User: The target is a bacterial type II toxin-antitoxin system RelE/ParE family toxin, and the binder is a nanobody. Each chain is numbered sequentially from its first residue.
Target sequence: MIKFEVVLQTQPKKYYQKVDSKTAKTLEKCFGDLEDNPFYKPGKIKRMKGRVKLFRYTLNGLRVVYEVSVENKKVGVLLIGPRGDIYKKI
Starting nanobody, the first reference: QVQLQESGGGLVQPGGSLRLSCAASGSFSSIAIFGWYRQAPGKQRELVAAIDSKGGAAYADSVKGRFTISRDNAKNTVYLQMNSLKPEDTAVYYCTAQGDTSEPGYWGQGTQVTVSS

Folding the sequences together gives this model.
């Protein structure tokens, strides 16, 4: 099994610290999934159209935008927020 | 939009070698990430290796040191060199590609690798 290190940038870190416990658990499940395979999770992981090296993980009205460094085995989480216009912050 | 065609599977004895190839064709600008997955009977599909556009590669622990992923960007082709094959490597191997403009990622139809006496 390839294990990736998930690293939160500033916005995702603050977002994760502010959410309720239910949402935090959902995000923790997402981070665990990304550690195991950041490329494929049916119904949840897709590549972002028009954005080089960006992926999204979709969960219960939220999206997690991240990039993958295969060489370094790292997942950089860039943005967490409600579906919709979160992509404009990047 | 993008089609992936695997080749190079087959029957091989333990300790043997095989080289898998996967050519990407169709409408795309470039392939950011190629990957190889495998699925043994009764098991879940697992990620074996991945390679980015700069040649950075990662491997599952079970194949590290025995398998090498590589790519030819001019041909949009990814390879998996499989050495020191074991019966536990028996599976259908699937190629994947993550394009720059495509969503979702793409999958090949798979190629069978059987390692048996």
């Amino acid at each position: 099994m390839i294990k990736f290190e998930v690293v939160l940038q500033t916005q995702p870190k603050k977002y994760y610290q502010k959410v309720d416990s239910k949402t935090a658990k959902t995000l923790e499940k997402c981070f665990g999934d990304l550690e195991d395979n950041p490329f494929y999770k049916p119904g949840k992981i897709k590549r972002m159209k028009g954005r080089v090296k960006l992926f999204r993980y979709t969960l219960n009205g939220l999206r997690v935008v991240y990039e993958v460094s295969v060489e370094n085995k790292k997942v950089g989480v860039l943005l967490i927020g409600p579906r919709g216009d979160i992509y404009k912050k990047i | 939009q993008v089609q992936l065609q695997e080749s190079g599977g087959g029957l091989v004895q333990p300790g043997g070698s095989l080289r898998l190839s996967c050519a990407a064709s169709g409408s795309f600008s470039s392939i950011a990430i190629f990957g190889w997955y495998r699925q043994a009977p009764g098991k879940q599909r697992e990620l074996v290796a991945a390679i980015d556009s700069k040649g950075g590669a990662a491997y599952a622990d079970s194949v590290k040191g025995r398998f090498t992923i590589s790519r030819d960007n001019a041909k949009n082709t990814v390879y998996l060199q499989m050495n020191s094959l074991k019966p536990e490597d028996t599976a259908v191997y699937y190629c994947t590609a993550q394009g720059d403009t495509s969503e979702p990622g793409y999958w090949g139809q798979g190629t069978q690798v059987t390692v048996s006496s």
All structures and outcomes here are computed from a model's scoring of the interface, not measured, so whether any design really binds is unknown. The first mutant carries G105L, which puts a leucine in place of a glycine late in CDR3. How does it compare with the reference?

Advisor: It is predicted to strengthen binding by a large margin, so G105L is carried forward into the reference. In the starting design, the binder's Gly105 has no steady contact with the target. Leu105 rests against the target's Tyr40, and the binder's Ala58, in CDR2, now also touches the target's Val70. A likely reason is that leucine offers a greasy side chain to an aromatic ring where glycine has none to offer.

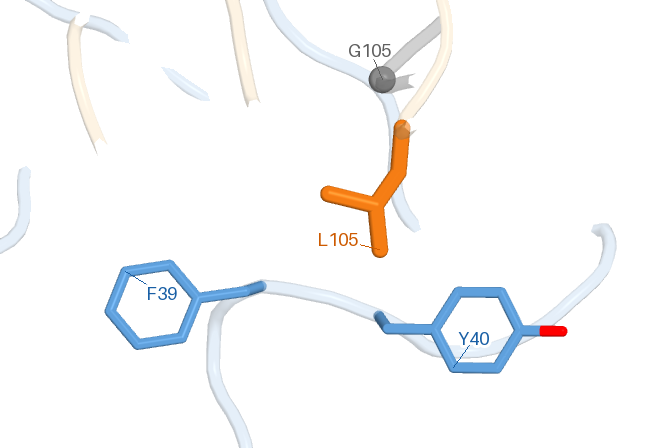
Close-up of G105L, with the old residue in gray, the new one in orange and the target's Phe39 and Tyr40 in blue. Here and below, any dashes link polar atoms that lie close in one sampled model; the text goes by what most predictions agree on, which may be fewer bonds.

User: The next mutant has two substitutions: G56L in CDR2, and L105V, which trims the new leucine to a valine. What is the prediction?

Advisor: Computed binding goes down sharply, and the reference stays as it was. In the reference, the binder's Gly56 only grazes the target's Val70 and Glu71, while Leu105 sits on Tyr40. For the mutant, the model settles on no binding pose it trusts, so there are no new contacts to read. Nor can the loss be assigned to either substitution, since they were made together.

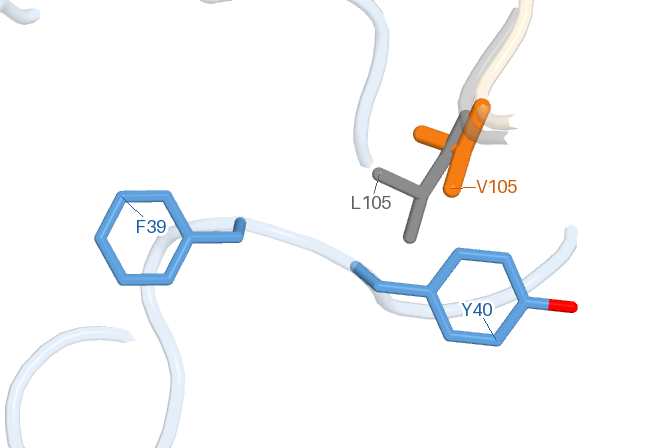
Close-up of L105V, drawn with the target's Phe39 and Tyr40.

User: What about A57L, which enlarges a small CDR2 residue next to Gly56?

Advisor: This substitution is predicted to be strongly deleterious, and it is not kept. The binder's Ala57 makes only light contact with the target's Val70 and Glu71. Leu57 does little more, adding a light touch on Lys73. Meanwhile its neighbours lose ground: the binder's Ala50 no longer meets Phe39, and Ala58 no longer meets Val70. The extra bulk probably disturbs the close fit of CDR2 without earning a firm contact of its own.

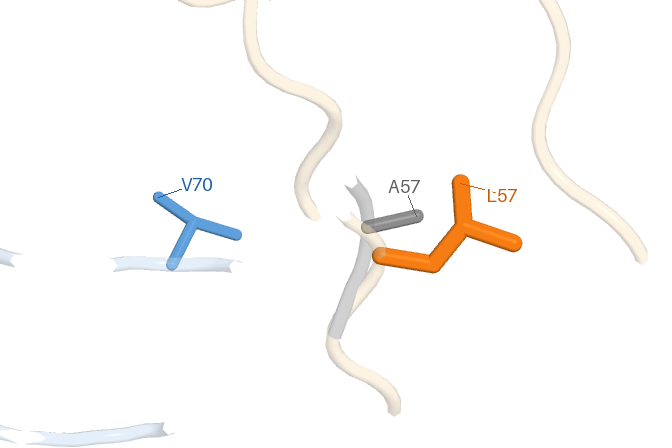
Close-up of A57L, drawn with the target's Val70.

User: Now a double mutant: A50Y at the start of CDR2, and L105F in CDR3. Both put an aromatic ring where an aliphatic side chain was. Does the model favor it?

Advisor: No, the modelled interface deteriorates badly, and the reference is unchanged. Before the change, the binder's Ala50 rests on the target's Phe39 and Leu105 on Tyr40. Afterwards the model gives no reliable pose, so the fate of those contacts is unknown. The pair was changed together, which leaves open whether one ring or both cause the trouble.

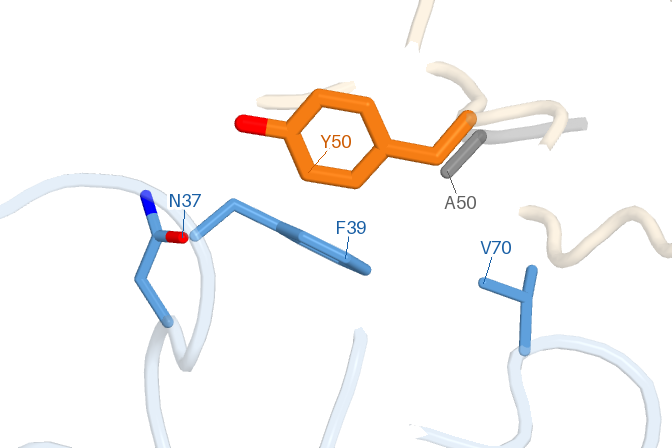
Close-up of A50Y, drawn with the target's Asn37, Phe39 and Val70.

User: G99W replaces a CDR3 glycine with the largest natural side chain. How does that mutant fare?

Advisor: It is predicted to weaken binding, plainly though not drastically, so Gly99 stays. The contacts don't explain why. The backbone of residue 99 hydrogen-bonds to the target's Arg47 with either residue, and the mutant even gains a backbone-to-backbone hydrogen bond between the binder's Asp61 and the target's Met1. What can be said is that the tryptophan side chain brings no steady contact of its own.

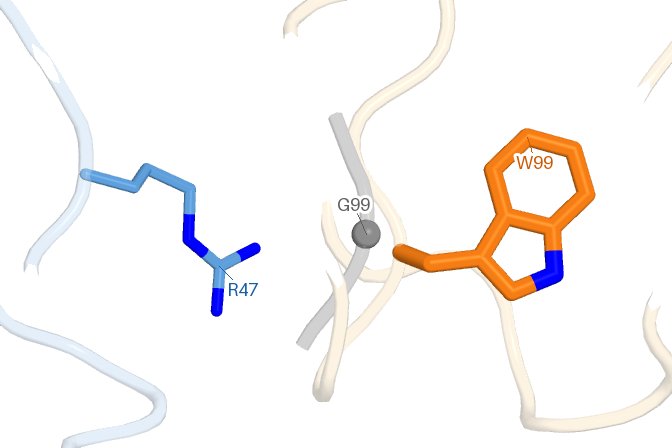
Close-up of G99W, drawn with the target's Arg47.

User: Back to position 57 in CDR2, this time with A57P. What does proline do there?

Advisor: Very little: the substitution is predicted to be neutral, and the reference keeps its alanine. Pro57 grazes the target's Val70 and Glu71 just as Ala57 does. Proline is smaller than the leucine tried here earlier, which may be why the loop accepts it.

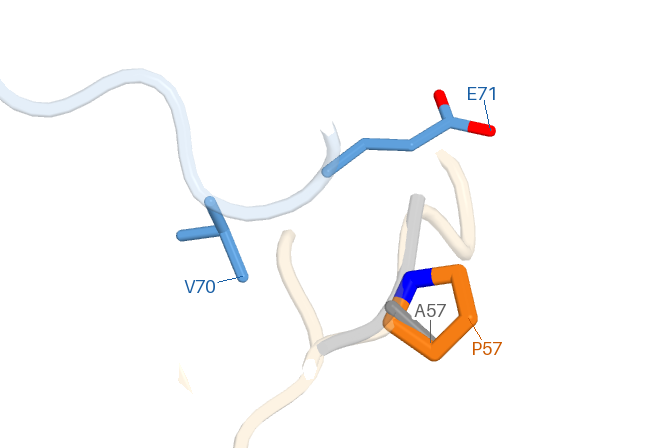
Close-up of A57P, drawn with the target's Val70 and Glu71.

User: A50F puts an aromatic residue at position 50 with nothing else altered. Where does that leave binding?

Advisor: Computed binding goes down, so Ala50 remains. In the reference, this small residue lies against the target's Phe39. Phe50 instead lies against Asn37, and the nanobody takes up a different pose on the target. The ring is probably too large for the space alanine fills. This also shows that an aromatic residue at position 50 can do harm by itself, though it doesn't settle how much A50Y contributed to the earlier double mutant.

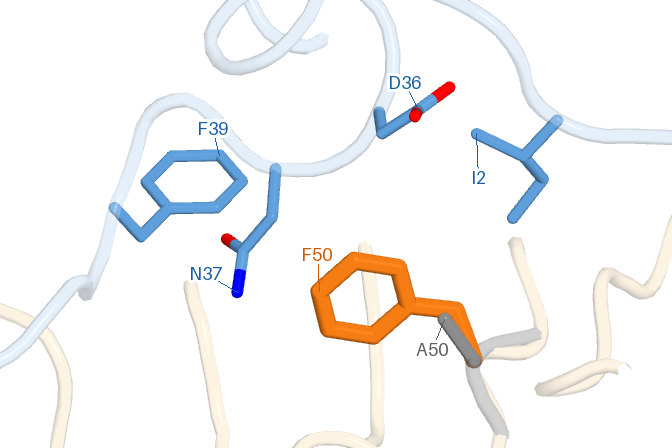
Close-up of A50F, with the old binder laid onto the new pose and the target's Ile2, Asp36, Asn37 and Phe39 drawn.

User: G56L returns as a single substitution, with Leu105 left in place. What happens?

Advisor: It is predicted to weaken binding greatly, and the reference doesn't change. The binder's Gly56 has only a light touch on the target's Val70 and Glu71, yet with Leu56 the model finds no pose it can stand behind. G56L is therefore enough to spoil the prediction without L105V, whose own effect remains unknown. Perhaps this spot simply has no room for a side chain of that size.

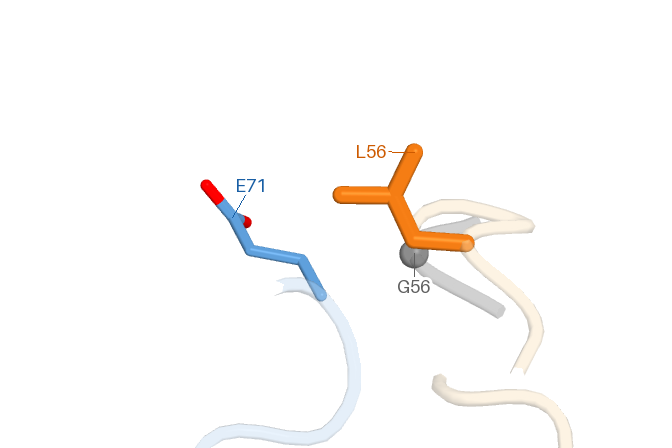
Close-up of G56L, drawn with the target's Glu71.

User: I51R swaps a greasy CDR2 side chain for a long, positively charged one. Better or worse than the reference?

Advisor: Worse: the substitution is predicted to be deleterious, and Ile51 stays. The binder's Ile51 lightly touches the target's Val70, whereas Arg51 keeps no steady contact with the target at all. A charged side chain is a poor partner for a valine, which may account for the loss.

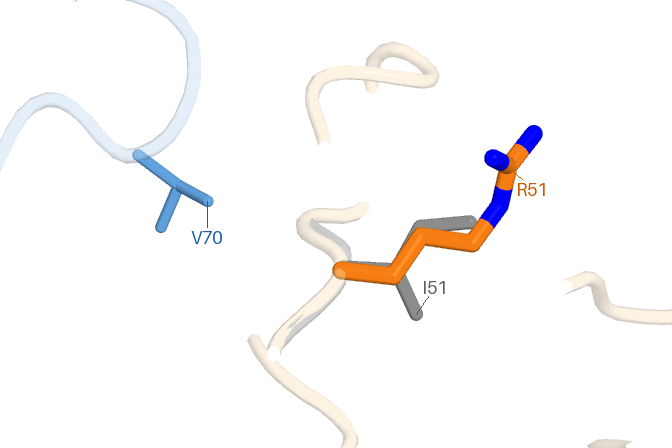
Close-up of I51R, drawn with the target's Val70.

User: Position 56 again, now with G56E, an acidic side chain instead of a greasy one. Does that change the picture?

Advisor: It doesn't. The modelled interface deteriorates by a wide margin, and Gly56 is retained. As with Leu56, the light contact with the target's Val70 and Glu71 gives way to a model without a dependable pose. Since a greasy and an acidic residue both fail here, the likelier problem is having a sizeable side chain at all, whatever its chemistry.

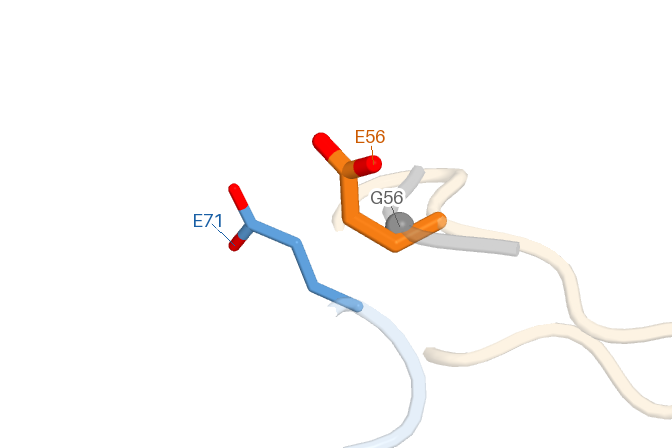
Close-up of G56E, drawn with the target's Glu71.

User: The next mutant pairs D52W in CDR2 with G99K in CDR3. What is predicted?

Advisor: A large loss of binding, so neither substitution is carried forward. In the reference, the binder's Asp52 lies against the target's Val70, and the backbone of Gly99 hydrogen-bonds to Arg47. The model has no confidence in any pose for the mutant, so neither contact can be followed. Lysine does bring positive charge towards a target arginine, which is a plausible handicap, but the two effects can't be separated.

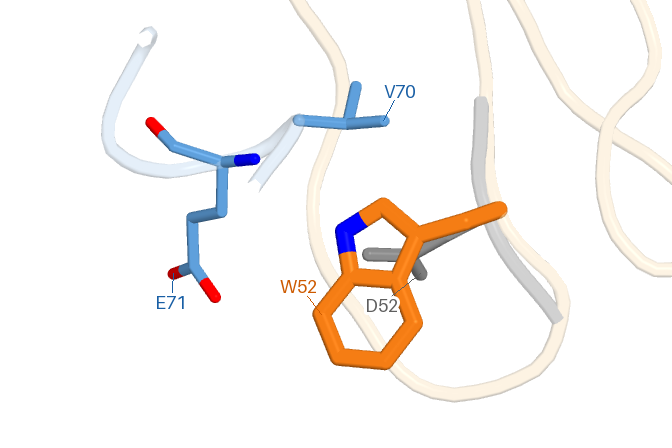
Close-up of D52W, with the mutant laid onto the reference pose and the target's Val70 and Glu71 drawn.

User: Another pair: I33L in CDR1, a change of shape more than of character, and Q98Y in CDR3. How does this mutant compare?

Advisor: Computed binding goes up, a clear gain, and both substitutions join G105L in the reference. Leu33 rests on the target's Phe39 just as Ile33 did. Position 98 changes more: Gln98 lies against the target's Arg47, while Tyr98 covers both Arg47 and Phe55, and its side chain hydrogen-bonds to the backbone of Phe39. The Asp61 to Met1 backbone hydrogen bond appears as well, though Ala50 loses its contact with Phe39. Tyrosine can both stack and hydrogen-bond, which probably helps, but the pair shares the credit.

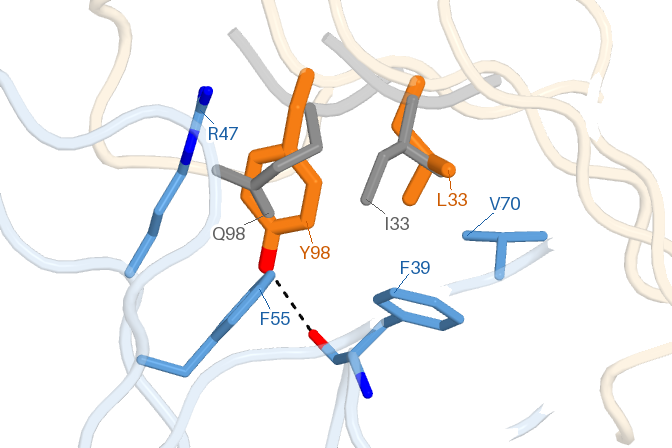
Close-up of Q98Y and I33L, drawn with the target's Phe39, Arg47, Phe55 and Val70.

User: Y98F keeps the ring at position 98 but removes its hydroxyl. Does the ring suffice?

Advisor: Apparently not, as the substitution is predicted to be strongly deleterious, and Tyr98 stays. In the reference, Tyr98 combines its packing on the target's Arg47 and Phe55 with the hydrogen bond to Phe39's backbone. Phenylalanine cannot make that bond through its side chain, and the model no longer commits to a pose. The inference is that the hydroxyl matters a good deal here.

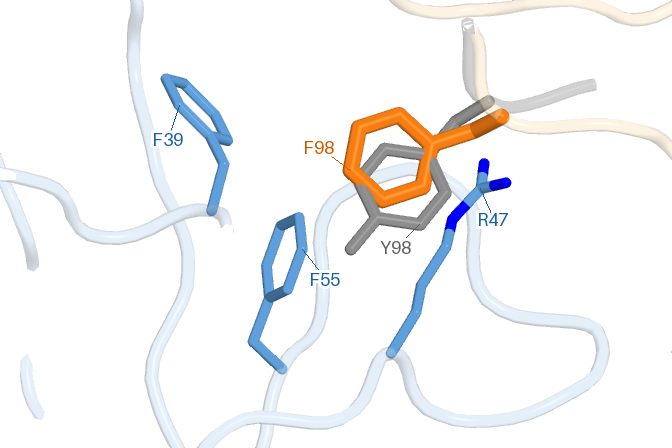
Close-up of Y98F, with the mutant laid onto the reference pose and the target's Phe39, Arg47 and Phe55 drawn.

User: P104D places an acidic residue in CDR3, just before Leu105. What does the model make of it?

Advisor: The modelled interface improves clearly, and P104D is carried forward. The binder's Pro104 has no steady contact with the target, but Asp104 forms a salt bridge with Lys46. Next to it, the binder's Glu103 gains a backbone-to-backbone hydrogen bond with the target's Arg47. Opposite charges meeting across the interface are the likely source of the gain.

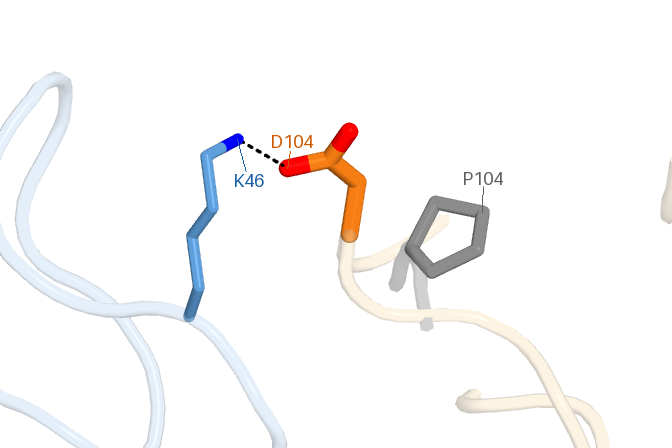
Close-up of P104D, drawn with the target's Lys46.

User: D100S takes a negative charge out of CDR3. Does the reference suffer?

Advisor: No, the change is predicted to be neutral, and the reference keeps Asp100. With either residue, the backbone at position 100 hydrogen-bonds to the target's Arg47. Since that bond doesn't come from the side chain, it is reasonable that swapping the side chain matters little.

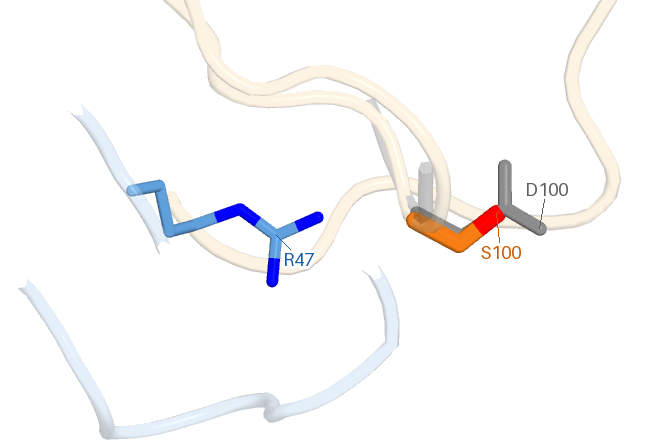
Close-up of D100S, drawn with the target's Arg47.

User: And a mutant with G99R and E103N together, both in CDR3?

Advisor: It is predicted to weaken binding, so the reference stands. The backbone hydrogen bond from residue 99 to the target's Arg47 survives. Glu103, however, had a salt bridge with the target's Arg56, packing on Arg47 and Lys49, and the backbone bond to Arg47; Asn103 keeps only packing on Arg47. The binder's Asp104 also loses its salt bridge with Lys46. Less negative charge and more positive charge facing a basic surface would fit the loss, but the two substitutions can't be told apart.

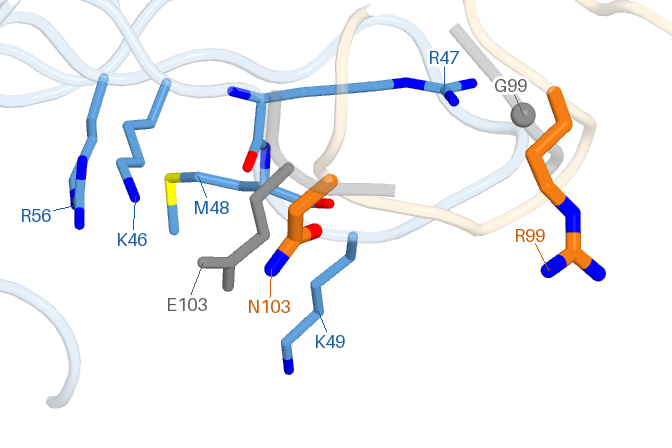
Close-up of E103N and G99R, drawn with the target's Lys46, Arg47, Met48, Lys49 and Arg56.

User: Which design ends up as the best, then?

Advisor: The reference carrying I33L, Q98Y, P104D and G105L, which is predicted to bind far better than the starting nanobody.
Final sequence: QVQLQESGGGLVQPGGSLRLSCAASGSFSSIALFGWYRQAPGKQRELVAAIDSKGGAAYADSVKGRFTISRDNAKNTVYLQMNSLKPEDTAVYYCTAYGDTSEDLYWGQGTQVTVSS

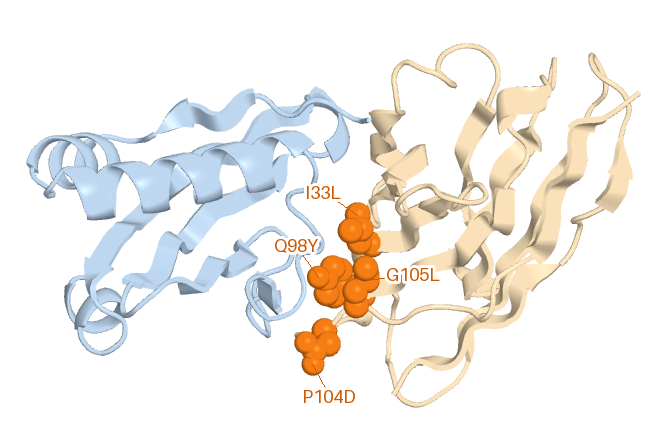
The whole final complex, with the target in pale blue, the binder in pale orange and the side chains that differ from the start as orange spheres.

User: What does this target want from a binder?

Advisor: The predictions favor a CDR3 that matches a basic, partly aromatic surface. Position 98 wants a tyrosine, for its ring and its hydroxyl alike. Position 104 wants an acid to meet the target's Lys46, and Glu103 probably helps in the same way through Arg56, though its replacement was only modelled alongside G99R. Position 105 wants leucine against Tyr40; valine and phenylalanine appeared only in failing pairs, so they remain unjudged. Position 99 is best left as glycine: tryptophan alone weakens the prediction, and lysine and arginine sit in weaker double mutants. Position 100 works through its backbone, so aspartate and serine serve equally.

CDR2 wants to stay compact. Gly56 tolerates neither leucine nor glutamate, position 57 accepts alanine or proline but not leucine, and Ala50 should not become phenylalanine. Ile51 should stay greasy rather than become arginine.

Around these, a greasy residue at position 33 suits the target's Phe39, though leucine's advantage over isoleucine was never isolated. The binder's Tyr37, Leu47, Ala58, Ala60 and Trp107 complete the modelled contact surface and are untested, so keeping them is the cautious choice. What to avoid is bulk in CDR2 and, more tentatively, added positive charge facing the target's Lys46, Arg47 and Arg56.